# Fitting a nanobody to a helical face of an AcrR family regulator

This site poses a problem of mixed chemistry: exposed nonpolar side chains lie among glutamates, glutamines and serines, so a binder has to cover greasy surface without stranding polar groups. The target is an AcrR family transcriptional regulator from the Rhizobium/Agrobacterium group, and the binder is a nanobody. Every structure and outcome here is computed from a model of the interface, not measured.

Target sequence: MRVKTEKKKNEIISIAGELFLSQGYGSVSMATIAAAVGGSKGTLYGYFSSKEEVFAAFVVSAGQQRWEEFIALEEVPASVEARLMALARRYLRFLLSNEIMSVNRLVIAEAGRFPELGKIFYDNGPKSVIGVIASTLQQSAETGELTIDDPVSEAWRFKSLCEARLVEQCLWGIRSNVTDAEIMENVRPACAIFLKSHRP

Starting nanobody: EVQLVESGGGLVKPGGSLRLSCAASGFTFSDAENFWFRQAPGKEREFVSAIFIDGSTRYADSVKGRFTISRDNAKNSLYLQMNSLRAEDTAVYYCVTILWRDDIYSVYWGQGTLVTVSS

Predicted structure:
Amino acid sequence: MRVKTEKKKNEIISIAGELFLSQGYGSVSMATIAAAVGGSKGTLYGYFSSKEEVFAAFVVSAGQQRWEEFIALEEVPASVEARLMALARRYLRFLLSNEIMSVNRLVIAEAGRFPELGKIFYDNGPKSVIGVIASTLQQSAETGELTIDDPVSEAWRFKSLCEARLVEQCLWGIRSNVTDAEIMENVRPACAIFLKSHRP
Amino acid sequence: EVQLVESGGGLVKPGGSLRLSCAASGFTFSDAENFWFRQAPGKEREFVSAIFIDGSTRYADSVKGRFTISRDNAKNSLYLQMNSLRAEDTAVYYCVTILWRDDIYSVYWGQGTLVTVSS
Repeated sequence: MRVKTEKKKNEIISIAGELFLSQGYGSVSMATIAAAVGGSKGTLYGYFSSKEEVFAAFVVSAGQQRWEEFIALEEVPASVEARLMALARRYLRFLLSNEIMSVNRLVIAEAGRFPELGKIFYDNGPKSVIGVIASTLQQSAETGELTIDDPVSEAWRFKSLCEARLVEQCLWGIRSNVTDAEIMENVRPACAIFLKSHRP
Repeated sequence: EVQLVESGGGLVKPGGSLRLSCAASGFTFSDAENFWFRQAPGKEREFVSAIFIDGSTRYADSVKGRFTISRDNAKNSLYLQMNSLRAEDTAVYYCVTILWRDDIYSVYWGQGTLVTVSS
């Protein structure tokens, strides 16, 4: 009988993640993961009941450091304009990181064939990010700085405006190594549109 | 109403130990994602440790092996045991909780407790 360890669990996640990213979701089986780890399928099933569970754990692991950086709040800028710019910058730095971009490309490429993949991804990453954006917008509405009827719906709009052009070019691989200055140039018009549309 | 109150900060010599506590009201720690963050003078806030709903934990590389996060469900309290303290650990330490309610993912911060490590 093998004793489960957190170190072994993390090893499995790391190896499986490399396989998912290099071979695609559909090409990786529990047997493939077991072989790469150097153990039996029985040992692997002691940690994870399915490939879907391994993938969910990989999504969480791959994004965890970037998530922690994203939620690490600094002093709140005095103006609502500066606050939205800071949120937009923080969001794009998160989204454009190598870890997050790699998982996004994988999911976009495979979700049409594996319907469960998109929901697993969403529930373990983007849902939380949208929720944090919504919370920030709600706080600005509560102070009277913005007029927001539905903070979650407007969080989706805000993020989409911030992503315009730049993120899509990165997803397609025609752009990389995006600088902070390029991020700010891209999000400034998005924030201006959002502010104009949500004046009190 | 969600409130987080940290305590246990203070002055300690290098190599010493402290235990930080965070008391919660308005929610139950076991139903939330819970964190310790810190901010040294002139630095950005940085992740220290997390304990998740399922009880799993995570640590920044700089504190692994020295710090231990835990929670006591009976007391609704979050703890950070800090051993082998170094000058670099001097910071204001914040208890942080993330709650998901009505599709909003709210991040709550305590007011912080100062830890000073000096001879």

Numbering is sequential along each chain, with no antibody scheme. At the start, the nanobody's framework, CDR1 and CDR2 meet the target between Gln64 and Glu74, while CDR3 reaches from target Trp67 and Ile71 to the Lys127 to Ser135 helix and Pro151. Each round changes the parent sequence, meaning the best nanobody so far.

## Round 1: Thr58, Val98 and Thr104

Threonine in place of Arg58, valine in place of Ile98 and threonine in place of Ile104 give a far poorer predicted binder. In the parent, Arg58 forms a salt bridge with target Glu68, Ile98 touches target Trp67 and Ile71, and Ile104 covers target Ala134, Ser135 and Pro151. The variant cannot be placed reliably, so lost charge and lost packing both remain suspects.

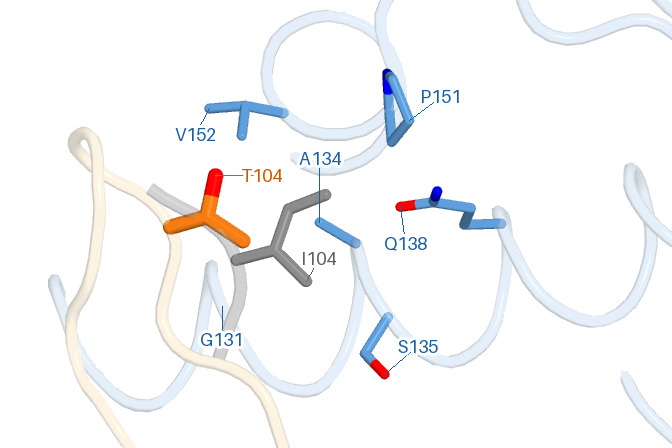
Threonine (orange) in place of Ile104 (gray), near target Ala134, Ser135 and Pro151 (blue). In every panel, a dashed line is a polar contact in that particular model; the text goes by what most predictions agree on, which may be fewer bonds.

## Round 2: Trp104

Tryptophan in place of Ile104 is a large predicted loss. No dependable binding geometry emerges. The indole may be too bulky for isoleucine's spot on target Ala134, Ser135 and Pro151, and the starting sequence remains the parent.

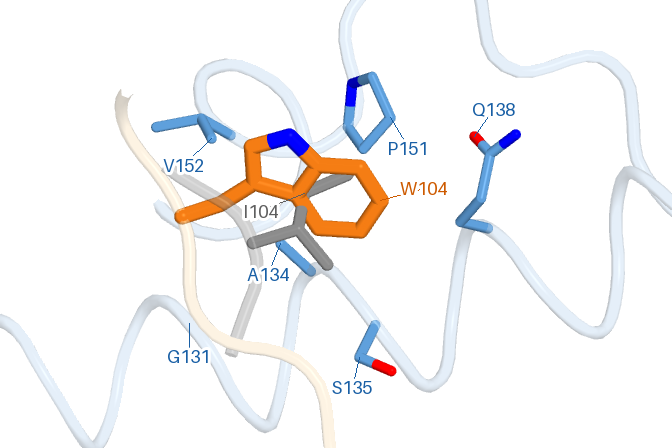
Tryptophan in place of Ile104, beside target Ala134, Ser135 and Pro151.

## Round 3: Leu105

Leucine in place of Tyr105 outperforms the parent by a wide margin in silico and is carried forward. Both residues contact target Trp67, Ser128, Gly131 and Val132, with a backbone-to-backbone hydrogen bond to Gly131. The difference appears at binder Trp100, which now reaches target Ser128 and Gly131 as well as Lys127. The smaller leucine plausibly lets the loop settle closer to the helix.

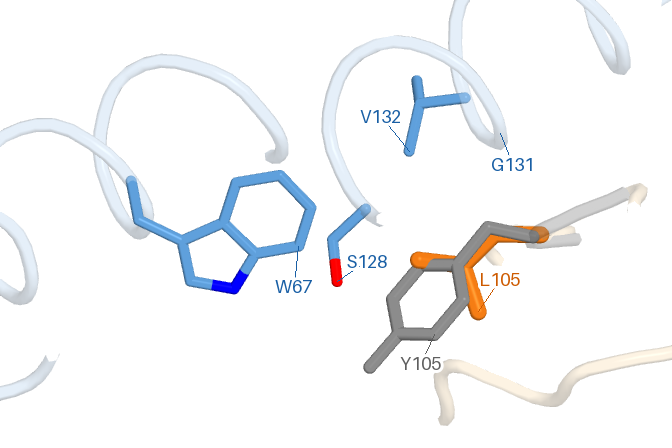
Leucine in place of Tyr105, among target Trp67, Ser128, Gly131 and Val132.

## Round 4: Tyr104

Tyrosine in place of Ile104 is computed to be about neutral, so isoleucine stays. The ring keeps the contacts with target Ala134, Ser135 and Pro151 and adds Gln138 and Val152. Touching more of the target does not by itself improve a design.

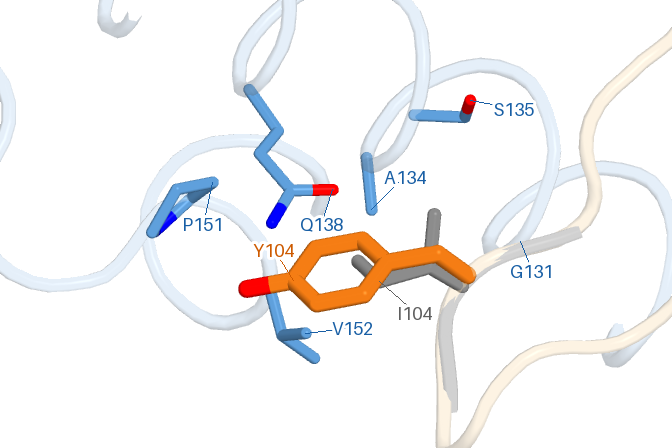
Tyrosine in place of Ile104, with target Ala134, Gln138, Pro151 and Val152.

## Round 5: Ser103

Serine in place of Asp103 leaves predicted binding much the same and is not kept. Either residue only grazes target Gly131 and Val152, although binder Ile104 gains contact with target Gln138. The negative charge seems dispensable.

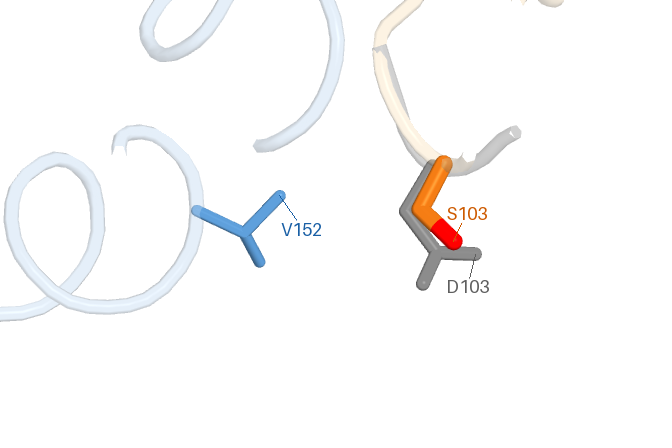
Serine in place of Asp103, near target Val152.

## Round 6: Lys57

With lysine in place of Thr57, the design roughly ties its parent in silico. Neither side chain makes lasting contact with the target from this CDR2 position, and threonine stays.

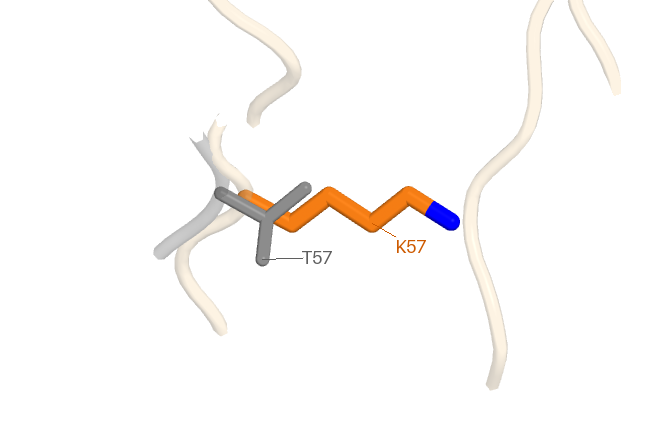
Lysine in place of Thr57, with no target residue near enough to draw.

## Round 7: Tyr107

Tyrosine in place of Val107 is computed to be strongly unfavorable. This CDR3 valine rests against target Ile71, whereas tyrosine gives up that contact and meets target Val132. The space between the helices may suit a compact side chain better than a long phenol.

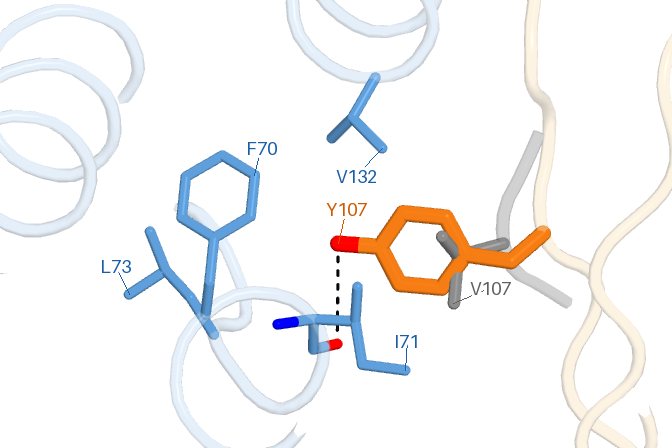
Tyrosine in place of Val107, with target Phe70, Ile71, Leu73 and Val132.

## Round 8: His35, His58 and Ala104

Histidine in place of both Phe35 and Arg58, with alanine in place of Ile104, brings a large predicted loss. His35 only brushes target Ile71, His58 offers target Glu68 a hydrogen bond instead of a salt bridge, and Ala104 falls short of target Pro151. New contacts elsewhere, including a hydrogen bond from binder Glu33 to target Trp67, evidently do not compensate.

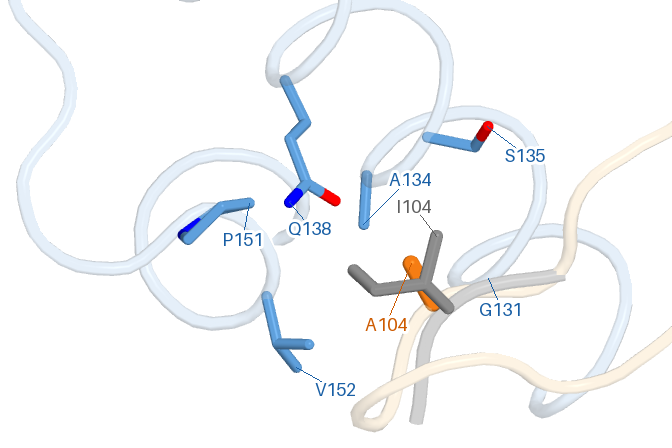
Alanine in place of Ile104, near target Ala134, Ser135 and Pro151.

## Round 9: Leu52, Leu58 and Phe98

Leucine in place of both Phe52 and Arg58, plus phenylalanine in place of Ile98, underperforms in silico. Neither leucine holds onto the target, so their predecessors' contacts with target Gln64 and Glu68 disappear. Phe98 meets target Trp67 and Ile71, but the nanobody shifts: its Trp109 gains a hydrogen bond to the target Ile71 backbone, while its Phe35 and Phe37 lose their packing around target Ile71 and Ala72. No single change can be blamed.

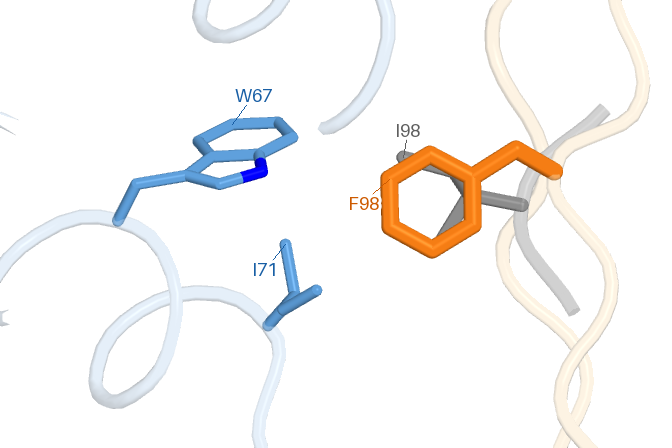
Phenylalanine in place of Ile98, beside target Trp67 and Ile71.

## Round 10: Gly103

Glycine in place of Asp103 makes a poorer predicted binder. The contacts do not explain this, since they match the serine variant's, with only a light touch on target Gly131 and Val152. Glycine may make the loop too flexible here.

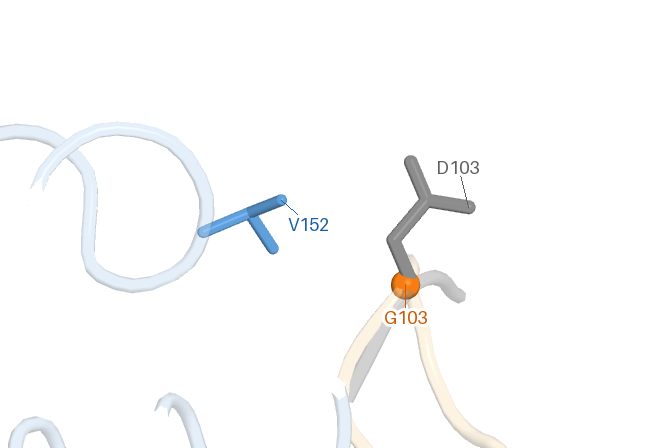
Glycine in place of Asp103, near target Val152.

## Round 11: Gln58, Tyr104 and Tyr105

Glutamine in place of Arg58, with tyrosine in place of both Ile104 and Leu105, is computed to be highly unfavorable. There is no trustworthy complex to inspect. Tyr104 alone is neutral, so suspicion falls on undoing round 3 and removing the charge that pairs with target Glu68.

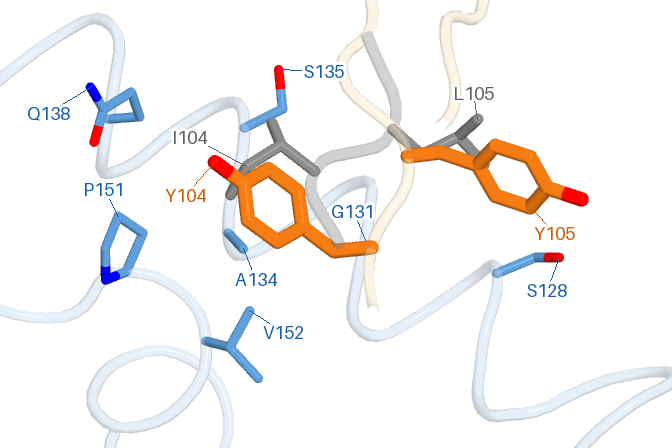
Tyrosines in place of Ile104 and Leu105, with target Ser128, Gly131, Ala134 and Pro151.

## Round 12: Asp35, Asn104 and Trp107

Aspartate in place of Phe35, asparagine in place of Ile104 and tryptophan in place of Val107 badly underperform in silico. The binding mode is uncertain. Judging from the parent, the changes would put both charge and bulk beside target Ile71 and an amide against target Pro151, any of which could hurt.

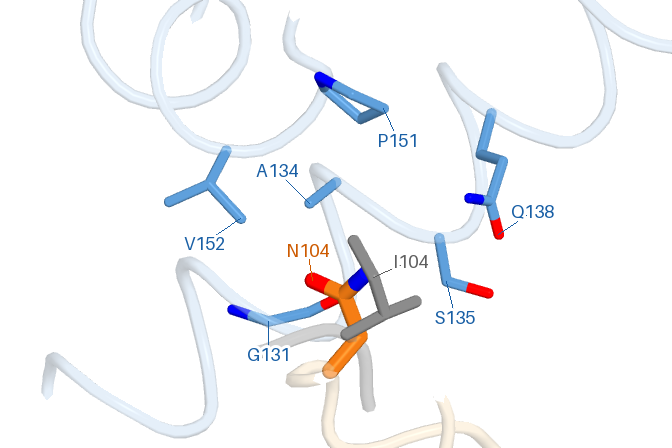
Asparagine in place of Ile104, overlaid on the parent's pose near target Ala134, Ser135 and Pro151.

## Round 13: Ile35, Tyr58 and Val104

Isoleucine in place of Phe35, tyrosine in place of Arg58 and valine in place of Ile104 yield a much poorer predicted binder. Ile35 scarcely reaches target Ile71, Tyr58 loses target Gln64 and Glu68, and Val104 misses target Pro151. Even swaps that stay hydrophobic can cost contacts, though their share of this loss is unknown.

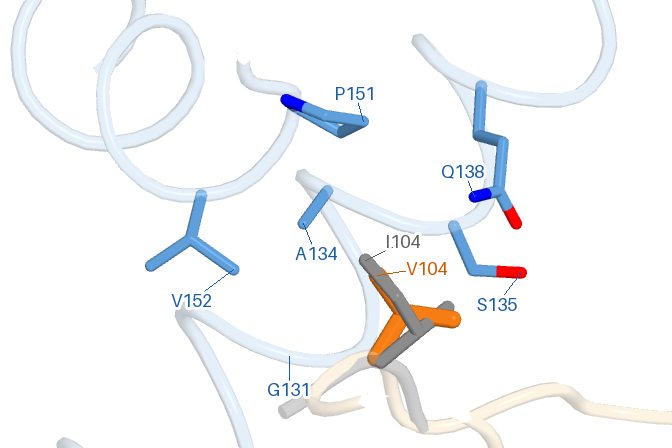
Valine in place of Ile104, near target Ala134, Ser135 and Pro151.

## Round 14: Asn57, Tyr100 and Phe105

Asparagine in place of Thr57, tyrosine in place of Trp100 and phenylalanine in place of Leu105 amount to a predicted loss. Position 57 remains out of contact. Tyr100 keeps target Lys127 but loses Ser128 and Gly131, and Phe105 keeps its backbone hydrogen bond but loses target Trp67. This fits the idea that Trp100 and Leu105 work together, without proving it.

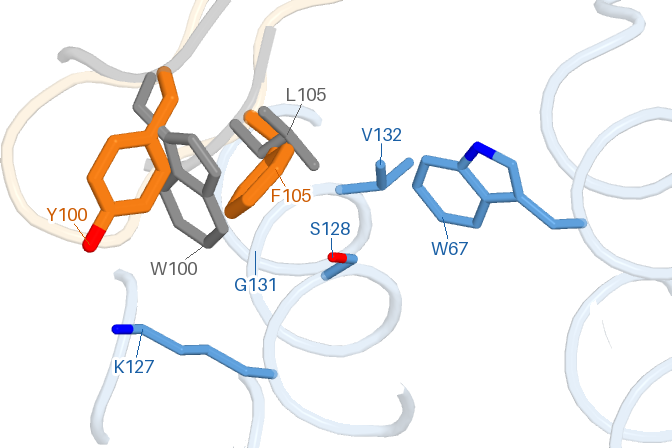
Phenylalanine in place of Leu105 and tyrosine in place of Trp100, with target Trp67, Lys127, Ser128 and Gly131.

## Round 15: Ile35, Trp56 and Phe105

Isoleucine in place of Phe35, tryptophan in place of Ser56 and phenylalanine in place of Leu105 are computed to be very unfavorable. No reliable arrangement is found. Ile35 and Phe105 each lose contacts in earlier combinations, while the effect at Ser56, which only skims target Glu6, is unknown.

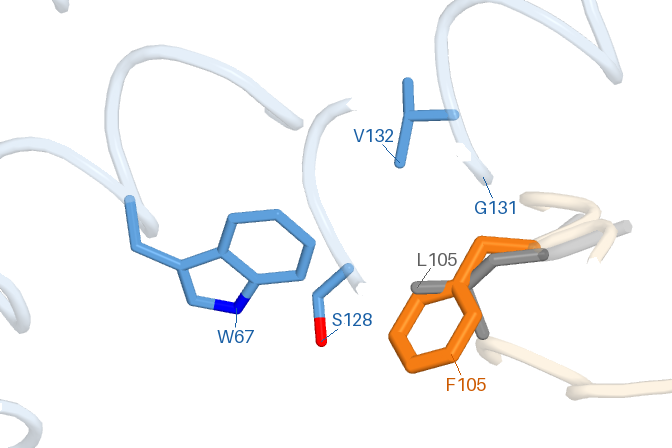
Phenylalanine in place of Leu105, among target Trp67, Ser128, Gly131 and Val132.

## Round 16: Asn105

Asparagine in place of Leu105 produces a steep predicted loss, so the round 3 design remains the parent sequence. The variant has no convincing docked position. Asparagine resembles leucine in shape but is polar, suggesting that target Trp67 and Val132 need a nonpolar partner.

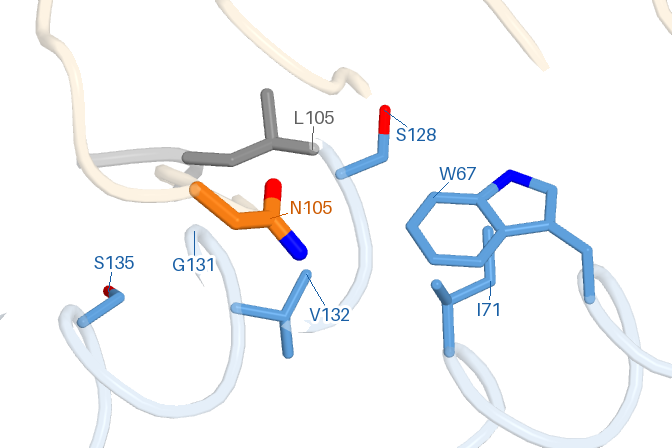
Asparagine in place of Leu105, overlaid on the parent's pose near target Trp67, Gly131 and Val132.

## Round 17: Phe106

Phenylalanine in place of Ser106 gives a better predicted binder, which becomes the parent sequence. Serine's hydrogen bond to target Ser135 gives way to ring packing, and Ser135 now bonds to the backbone of binder Leu105. Binder Val107 also gains contact with target Val132. The trade probably works because the target's serine keeps a polar partner while more surface is covered.

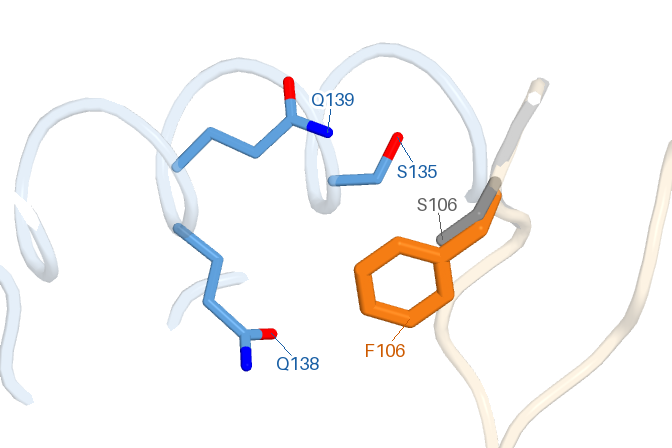
Phenylalanine in place of Ser106, beside target Ser135, Gln138 and Gln139.

## Round 18: Ile29, Leu98 and Gly102

Isoleucine in place of Phe29, leucine in place of Ile98 and glycine in place of Asp102 bring a predicted gain, and all are kept. Leu98 contacts target Trp67 and Ile71 just as isoleucine does, positions 29 and 102 make no sustained target contact, and binder Val107 loses target Ile71. The contacts leave the gain unexplained, and no one change can take credit.

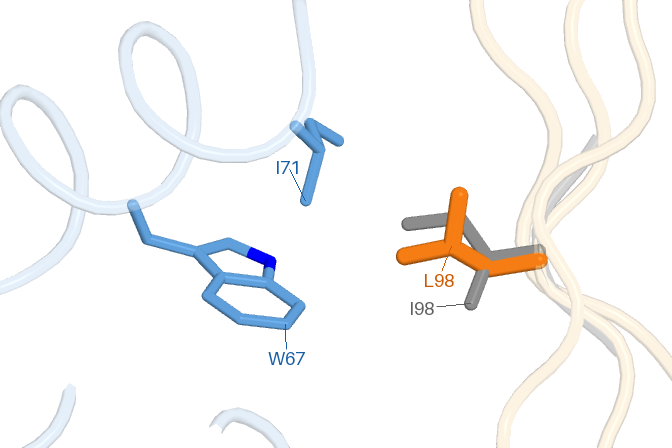
Leucine in place of Ile98, beside target Trp67 and Ile71.

## What this target wants

The round 18 design is the best overall and a far better predicted binder than the start. It carries Ile29, Leu98, Gly102, Leu105 and Phe106, and its interface is modelled with confidence.

Final nanobody: EVQLVESGGGLVKPGGSLRLSCAASGFTISDAENFWFRQAPGKEREFVSAIFIDGSTRYADSVKGRFTISRDNAKNSLYLQMNSLRAEDTAVYYCVTLLWRGDILFVYWGQGTLVTVSS

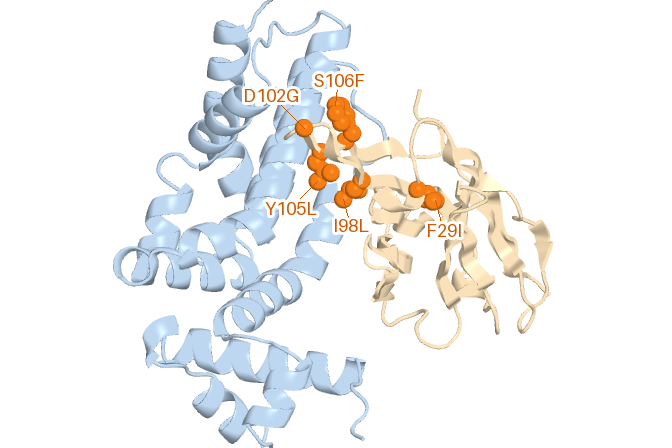
The final complex, with the target pale blue, the binder pale orange and side chains that differ from the start as orange spheres.

The predictions favor a closely fitted, nonpolar CDR3. Single changes support leucine at 105 against target Trp67 and Val132, phenylalanine at 106 over target Ser135, and a compact valine at 107. Position 104 accepts isoleucine or tyrosine, both of which reach target Pro151.

Combined changes argue less directly for keeping Trp100 along the target's Lys127 to Gly131 stretch, an aliphatic residue at 98 on target Trp67, Phe35 on target Ile71, and Arg58 paired with target Glu68. Binder framework residues Phe37, Arg45, Phe47 and Trp109 also make contact but are never varied.

The predictions disfavor asparagine or tyrosine at 105, tyrosine at 107, glycine at 103 and, at least beside Tyr105, tryptophan at 104. They also caution against shortening residue 104 or removing the positive charge at 58, since every combination that does so fares worse.